Client: The target is a bacterial nucleotide modification associated domain-containing protein.

Target sequence: MAKMTALKILEEAAALKQQKSKDYQGSQFEEEDYFPFGDLSYMQMVHTKYLRMRSVLNQEHTNFESLEDSLIDMINYCAMWAAYIVNKEQSDE

Starting binder: SNAALDELYEDMVEAYLEEFRATDDEADRELARHSLALLWEQGRRLAERGLISPELAERADRSIREALPDVDLGEEAFRVGRRYLERRAQ

Co-folded model of the target and the binder:
């Protein structure tokens, strides 16, 4: 049986992101309207997943989210943050 | 409202409330306090626009005020996020 790879994990994260985007289709609001503090908002999203993973690793299980679920979410939040930065730089030019 | 946005917002608020209450590191507590003030303001804005449920925003407001009873949350959110709030307000 083939081993899971980082590339396959990235593909899985992308599929999840695409699924969530389809679920929100039809909204006239931009992503930045949901996250009004720019870099700080994206950093908070990523840091929240760090806190969840730290809790799991310290055996402080206060929710049912697995370590893998937190990592997949963090990958997508980091991608969203990076996209925000790129788009911001393009707008400044 | 949007159920995925409700879940994301609630998860962030809960995580920082837990951190604020449990940490013994003053720098981590200060970061959590700043984050909670920003989340309080974010919740107000999201609820006004119908992006999260009003009930969630009210619960978050109550929980954050209970954790930070001596903090002017509006002033703190403005101070911490000023450059982003002023830009968006224009």
């Amino acid at each position: 049986m083939a081993k899971m790879t980082a590339l396959k994990i990235l593909e899985e994260a992308a599929a999840l992101k695409q699924q969530k985007s389809k679920d929100y289709q039809g909204s006239q609001f931009e992503e930045e309207d949901y996250f009004p503090f720019g870099d700080l908002s994206y950093m908070q999203m990523v840091h929240t997943k760090y806190l969840r993973m730290r809790s799991v690793l310290n055996q402080e299980h206060t929710n049912f989210e697995s370590l893998e679920d937190s990592l997949i979410d963090m990958i997508n939040y980091c991608a969203m943050w990076a996209a925000y930065i790129v788009n911001k730089e393009q707008s400044d030019e | 409202s949007n159920a995925a946005l409700d879940e994301l917002y609630e998860d962030m608020v809960e995580a920082y409330l837990e951190e604020f209450r449990a940490t013994d590191d003053e720098a981590d507590r200060e970061l959590a306090r700043h984050s909670l003030a920003l989340l309080w303001e974010q919740g107000r804005r999201l609820a006004e626009r119908g992006l999260i449920s009003p009930e969630l925003a009210e619960r978050a407001d109550r929980s954050i005020r209970e954790a930070l009873p001596d903090v002017d949350l509006g002033e703190e959110a403005f101070r911490v996020g000023r450059r982003y709030l002023e830009r968006r307000a224009q």

Consultant: All structures and outcomes here are computed predictions, with nothing measured in a lab.

Client: What do the binder swaps D11E and L38M do?

Consultant: The modelled interface improves, so this variant becomes the template for further swaps. In helix 1, Glu11 keeps the salt bridge to target Lys49 and trades Arg52 for packing against Thr48. In helix 2, Met38 covers target Phe37 and Leu40, as leucine did. Neither swap can be credited alone.

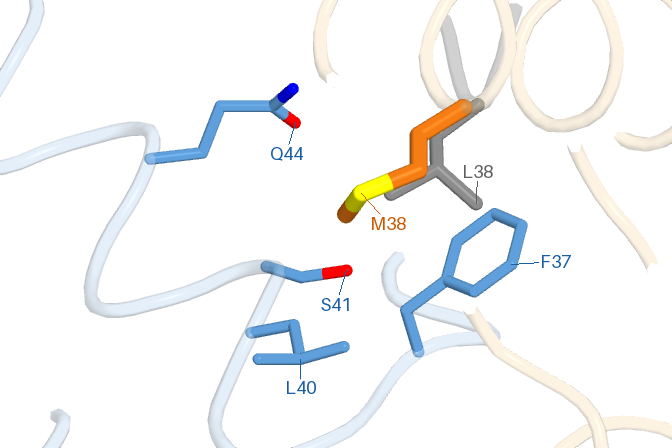
L38M beside target Phe37, Leu40 and Gln44, with the old side chain gray, the new one orange and target residues blue. Each close-up shows one of several predicted models, with close polar atoms joined by dashes; a bond that most other predictions lack is treated as absent in the text.

Client: And N2D, in the opening loop?

Consultant: It ranks far worse. Either residue only grazes target Asp23 and Tyr24, and binder Ala15 loses contact with target Leu51. Repulsion between the new carboxylate and Asp23 is a plausible cause.

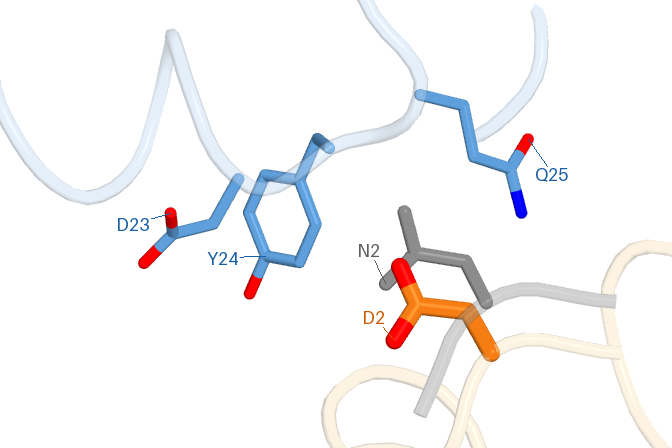
N2D near target Asp23, Tyr24 and Gln25.

Client: How about E19Y with G81R?

Consultant: The pair is predicted to weaken binding greatly. Tyr19 in helix 1 lies against target His47 and Leu51 but gives up glutamate's salt bridge to Arg54. In helix 4, Arg81 reaches target Phe37 while binder Tyr84 leaves it. Either change could be costly.

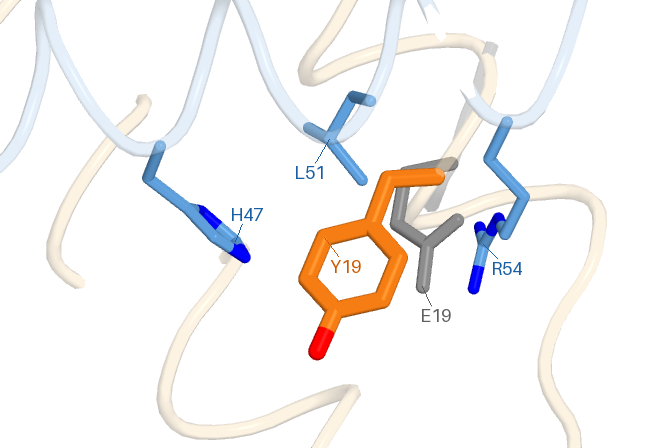
E19Y with target His47, Leu51 and Arg54.

Client: What follows from S35H and A77M?

Consultant: The modelled interface deteriorates. His35 in helix 2 still hydrogen-bonds to target Gln44 and adds packing there, while Met77 in helix 4 meets target Phe37. Binder Tyr84 loses target Phe37 and Gly38, which may offset those gains.

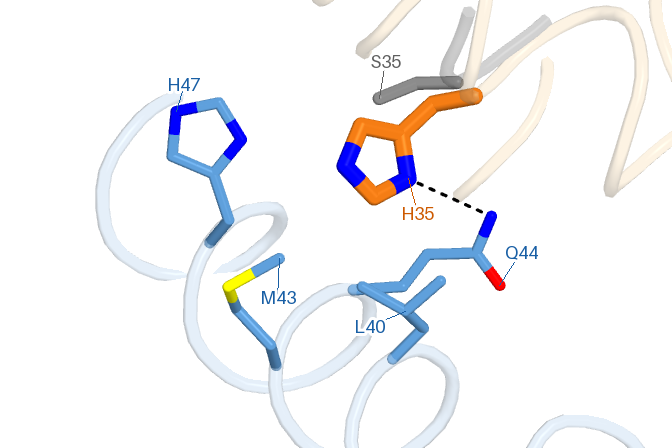
S35H among target Leu40, Met43, Gln44 and His47.

Client: Does E11I with R49P change much?

Consultant: This variant ranks far worse and cannot be placed reliably on the target. Isoleucine cannot form Glu11's salt bridge to target Lys49, and proline may disrupt binder helix 2, but both explanations are inferences from chemistry.

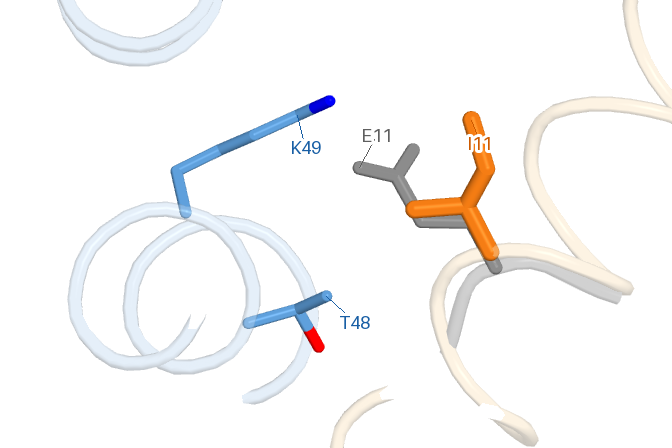
E11I beside target Thr48 and Lys49.

Client: What about M12Q and Y16F, both in helix 1?

Consultant: Together they are predicted to strengthen binding, and both enter the template. Gln12 retains methionine's packing against target Met45 and Thr48 and adds hydrogen bonds to Tyr34 and Thr48, whose hydroxyls seem to suit an amide. Phe16 loses the hydrogen bond to target His47 but rests against Gln44, His47, Leu51 and now Thr48.

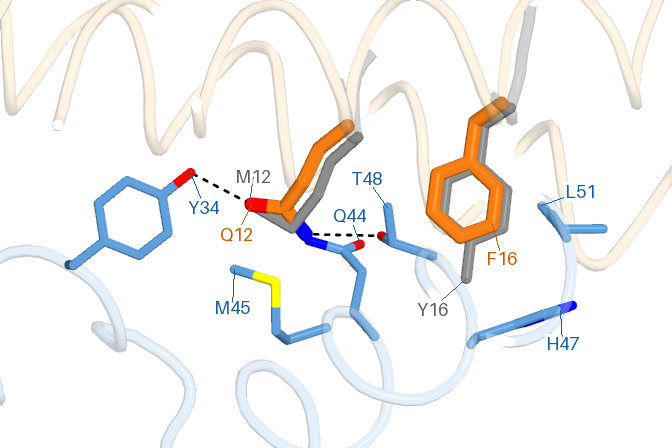
Y16F and M12Q facing target Tyr34, Gln44, Met45, His47, Thr48 and Leu51.

Client: And V80A, in helix 4?

Consultant: The ranking is essentially unchanged, and the template keeps valine. Both side chains merely brush target Leu40, so there seems little contact to lose.

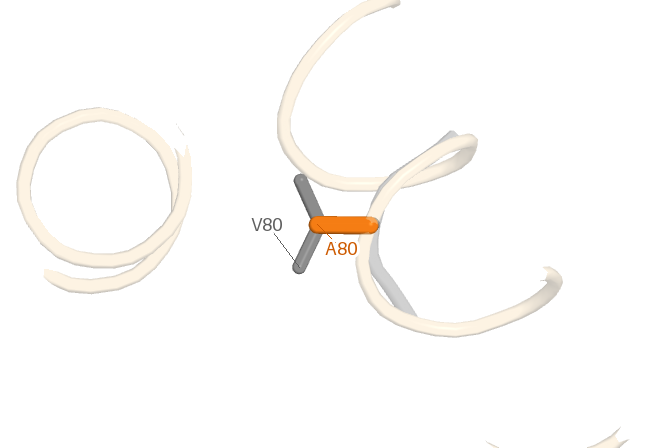
V80A, with no target residue near enough to draw.

Client: How does E11D with Q12I fare?

Consultant: It ranks far worse, with no dependable model of the complex. Isoleucine lacks the amide that bonded to target Tyr34 and Thr48. Aspartate did reach target Lys49 in the starting design, which makes Q12I the likelier culprit, though it is not isolated here.

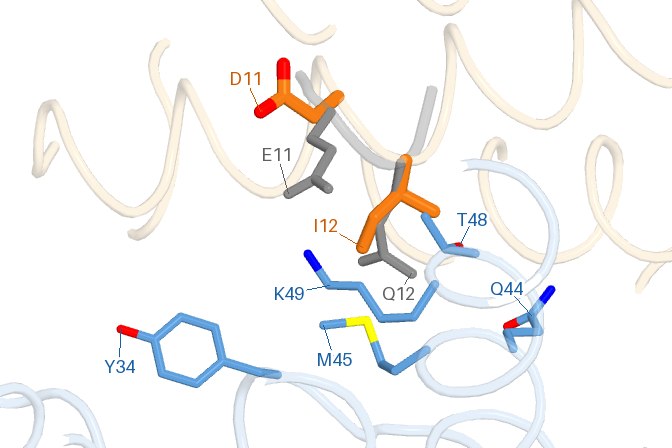
Q12I and E11D near target Tyr34, Met45, Thr48 and Lys49.

Client: What happens with L31T and G81K?

Consultant: The modelled interface improves, and both swaps carry forward. Thr31 in helix 2 largely gives up leucine's contact with target His47. Lys81 lies against target Phe37, which glycine hardly reached, and binder Arg45 joins it. Their long hydrocarbon stems may help cover the ring, although the threonine could also contribute.

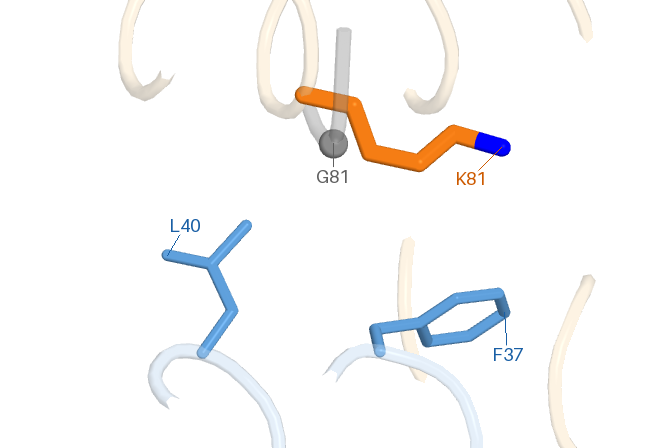
G81K beside target Phe37 and Leu40.

Client: And Q12A combined with E19Y?

Consultant: Predicted binding weakens sharply. Ala12 still touches target Thr48 but loses Met45 and both of glutamine's hydrogen bonds. Tyr19 leans on target Arg54 without the salt bridge. Packing apparently fails to replace these polar links.

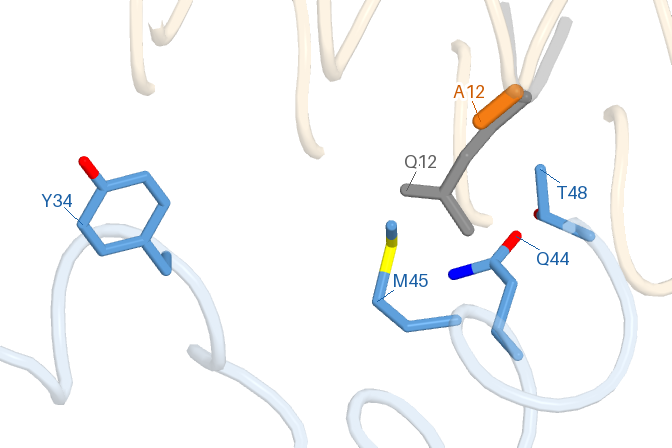
Q12A among target Tyr34, Gln44, Met45 and Thr48.

Client: What do A4H and V80I give?

Consultant: The variant ranks worse. His4 in helix 1 settles against target Tyr24, and Ile80 against target Phe37, where the old residues made little or no contact. These added contacts do not explain the decline.

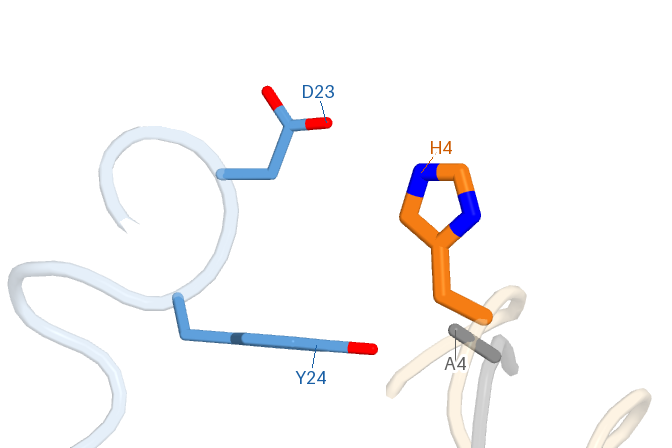
A4H near target Asp23 and Tyr24.

Client: What about L39I, in helix 2?

Consultant: The modelled interface deteriorates markedly. Leucine sits against target Gln44, whereas isoleucine scarcely reaches it. Binder Gln12 also loses its hydrogen bond to target Thr48, and binder Phe16 leaves target Leu51. Branching nearer the backbone may shift how both helices sit.

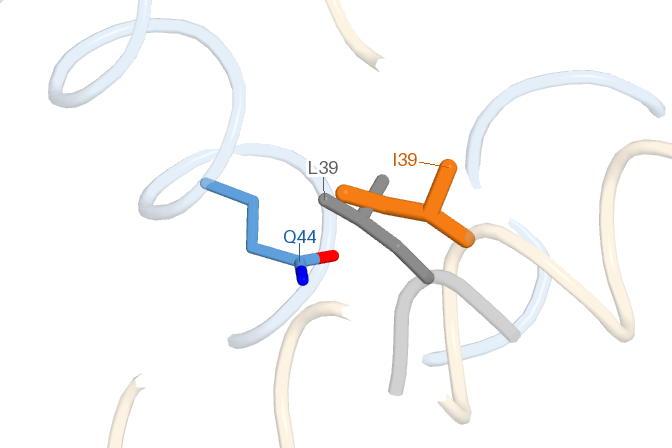
L39I beside target Gln44.

Client: And L5F, in helix 1?

Consultant: This swap is predicted to strengthen binding and joins the template. Leucine touched target Phe29 and Tyr34; phenylalanine also reaches Tyr24 and Glu31, probably filling this aromatic patch more fully. Binder Asn2 gains a hydrogen bond to the backbone of target Asp23.

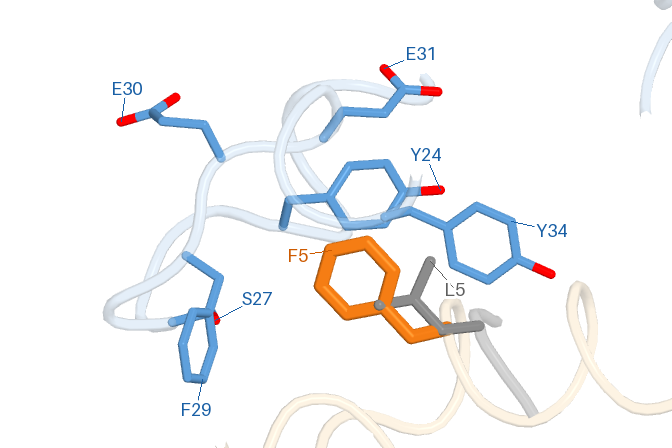
L5F among target Tyr24, Phe29, Glu31 and Tyr34.

Client: How do F5I and R88H compare with that template?

Consultant: They rank worse. Ile5 keeps target Phe29 and Tyr34 but loses Tyr24 and Glu31. In helix 4, His88 makes no lasting contact, whereas arginine sat near the similarly charged target Lys88. Any relief from repulsion seems outweighed, perhaps by the loss of the ring.

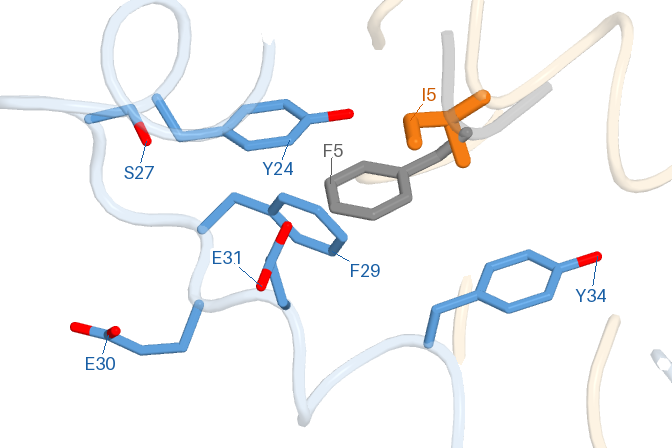
F5I with target Tyr24, Phe29, Glu31 and Tyr34.

Client: What does Q12M do alone?

Consultant: The modelled interface deteriorates greatly. Methionine preserves packing against target Met45 and Thr48 but loses the hydrogen bonds to Tyr34 and Thr48, and binder residues 2, 4 and 5 shed contacts too. This isolates position 12 and suggests that its amide matters beyond filling space.

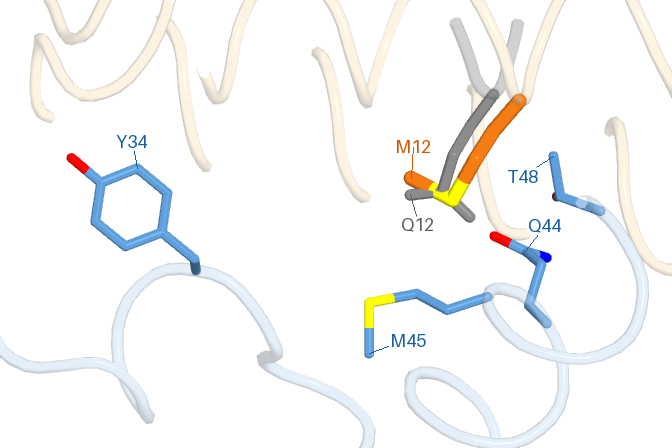
Q12M facing target Tyr34, Gln44, Met45 and Thr48.

Client: And F5L with Q12L?

Consultant: That variant ranks far worse, and its placement is too uncertain to read contacts from. Losing both the ring at binder position 5 and the amide at 12 probably leaves helix 1 poorly anchored.

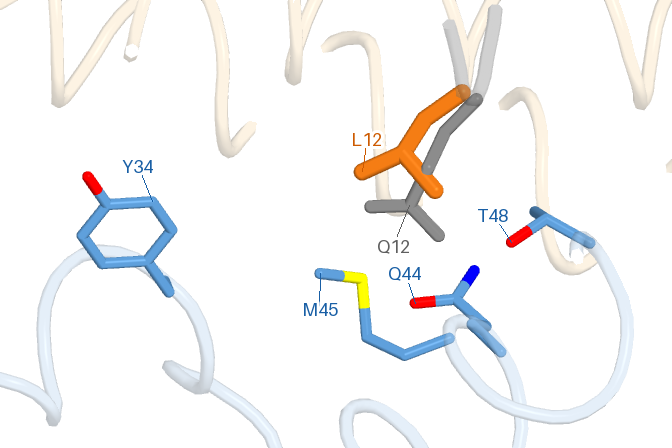
Q12L near target Tyr34, Gln44, Met45 and Thr48.

Client: Which design is best overall?

Consultant: The template carrying L5F, D11E, M12Q, Y16F, L31T, L38M and G81K. It ranks far better than the start, and its interface is predicted with confidence.

Final binder: SNAAFDELYEEQVEAFLEEFRATDDEADRETARHSLAMLWEQGRRLAERGLISPELAERADRSIREALPDVDLGEEAFRVKRRYLERRAQ

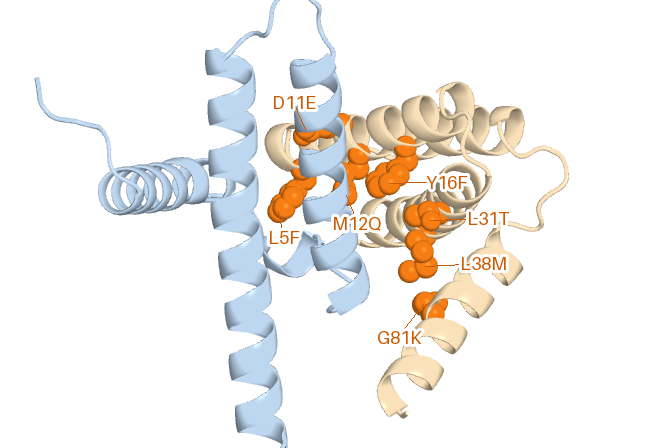
The final complex, with the target pale blue, the binder pale orange and side chains that differ from the start as orange spheres.

Client: So what does this target want from a binder?

Consultant: Along binder helix 1, the predictions favor phenylalanine at 5 against target Tyr24, Phe29 and Tyr34, and glutamine at 12 bonding to target Tyr34 and Thr48. Single swaps support both, as they do binder Asn2 near target Asp23 and binder Leu39 against target Gln44.

Paired swaps give less direct support for glutamates at binder positions 11 and 19, opposite target Lys49 and Arg54, and for phenylalanine at 16 against target His47 and Leu51. The same holds for long side chains, binder Met38 and Lys81, around target Phe37, although added contact with that ring does not always accompany a better ranking.

In the binder, the predictions disfavor a nonpolar residue at 12, aspartate at 2 and isoleucine at 39. Tyrosine at 19, isoleucine at 5 or 11 and proline at 49 also look best avoided, though each appears only alongside another swap.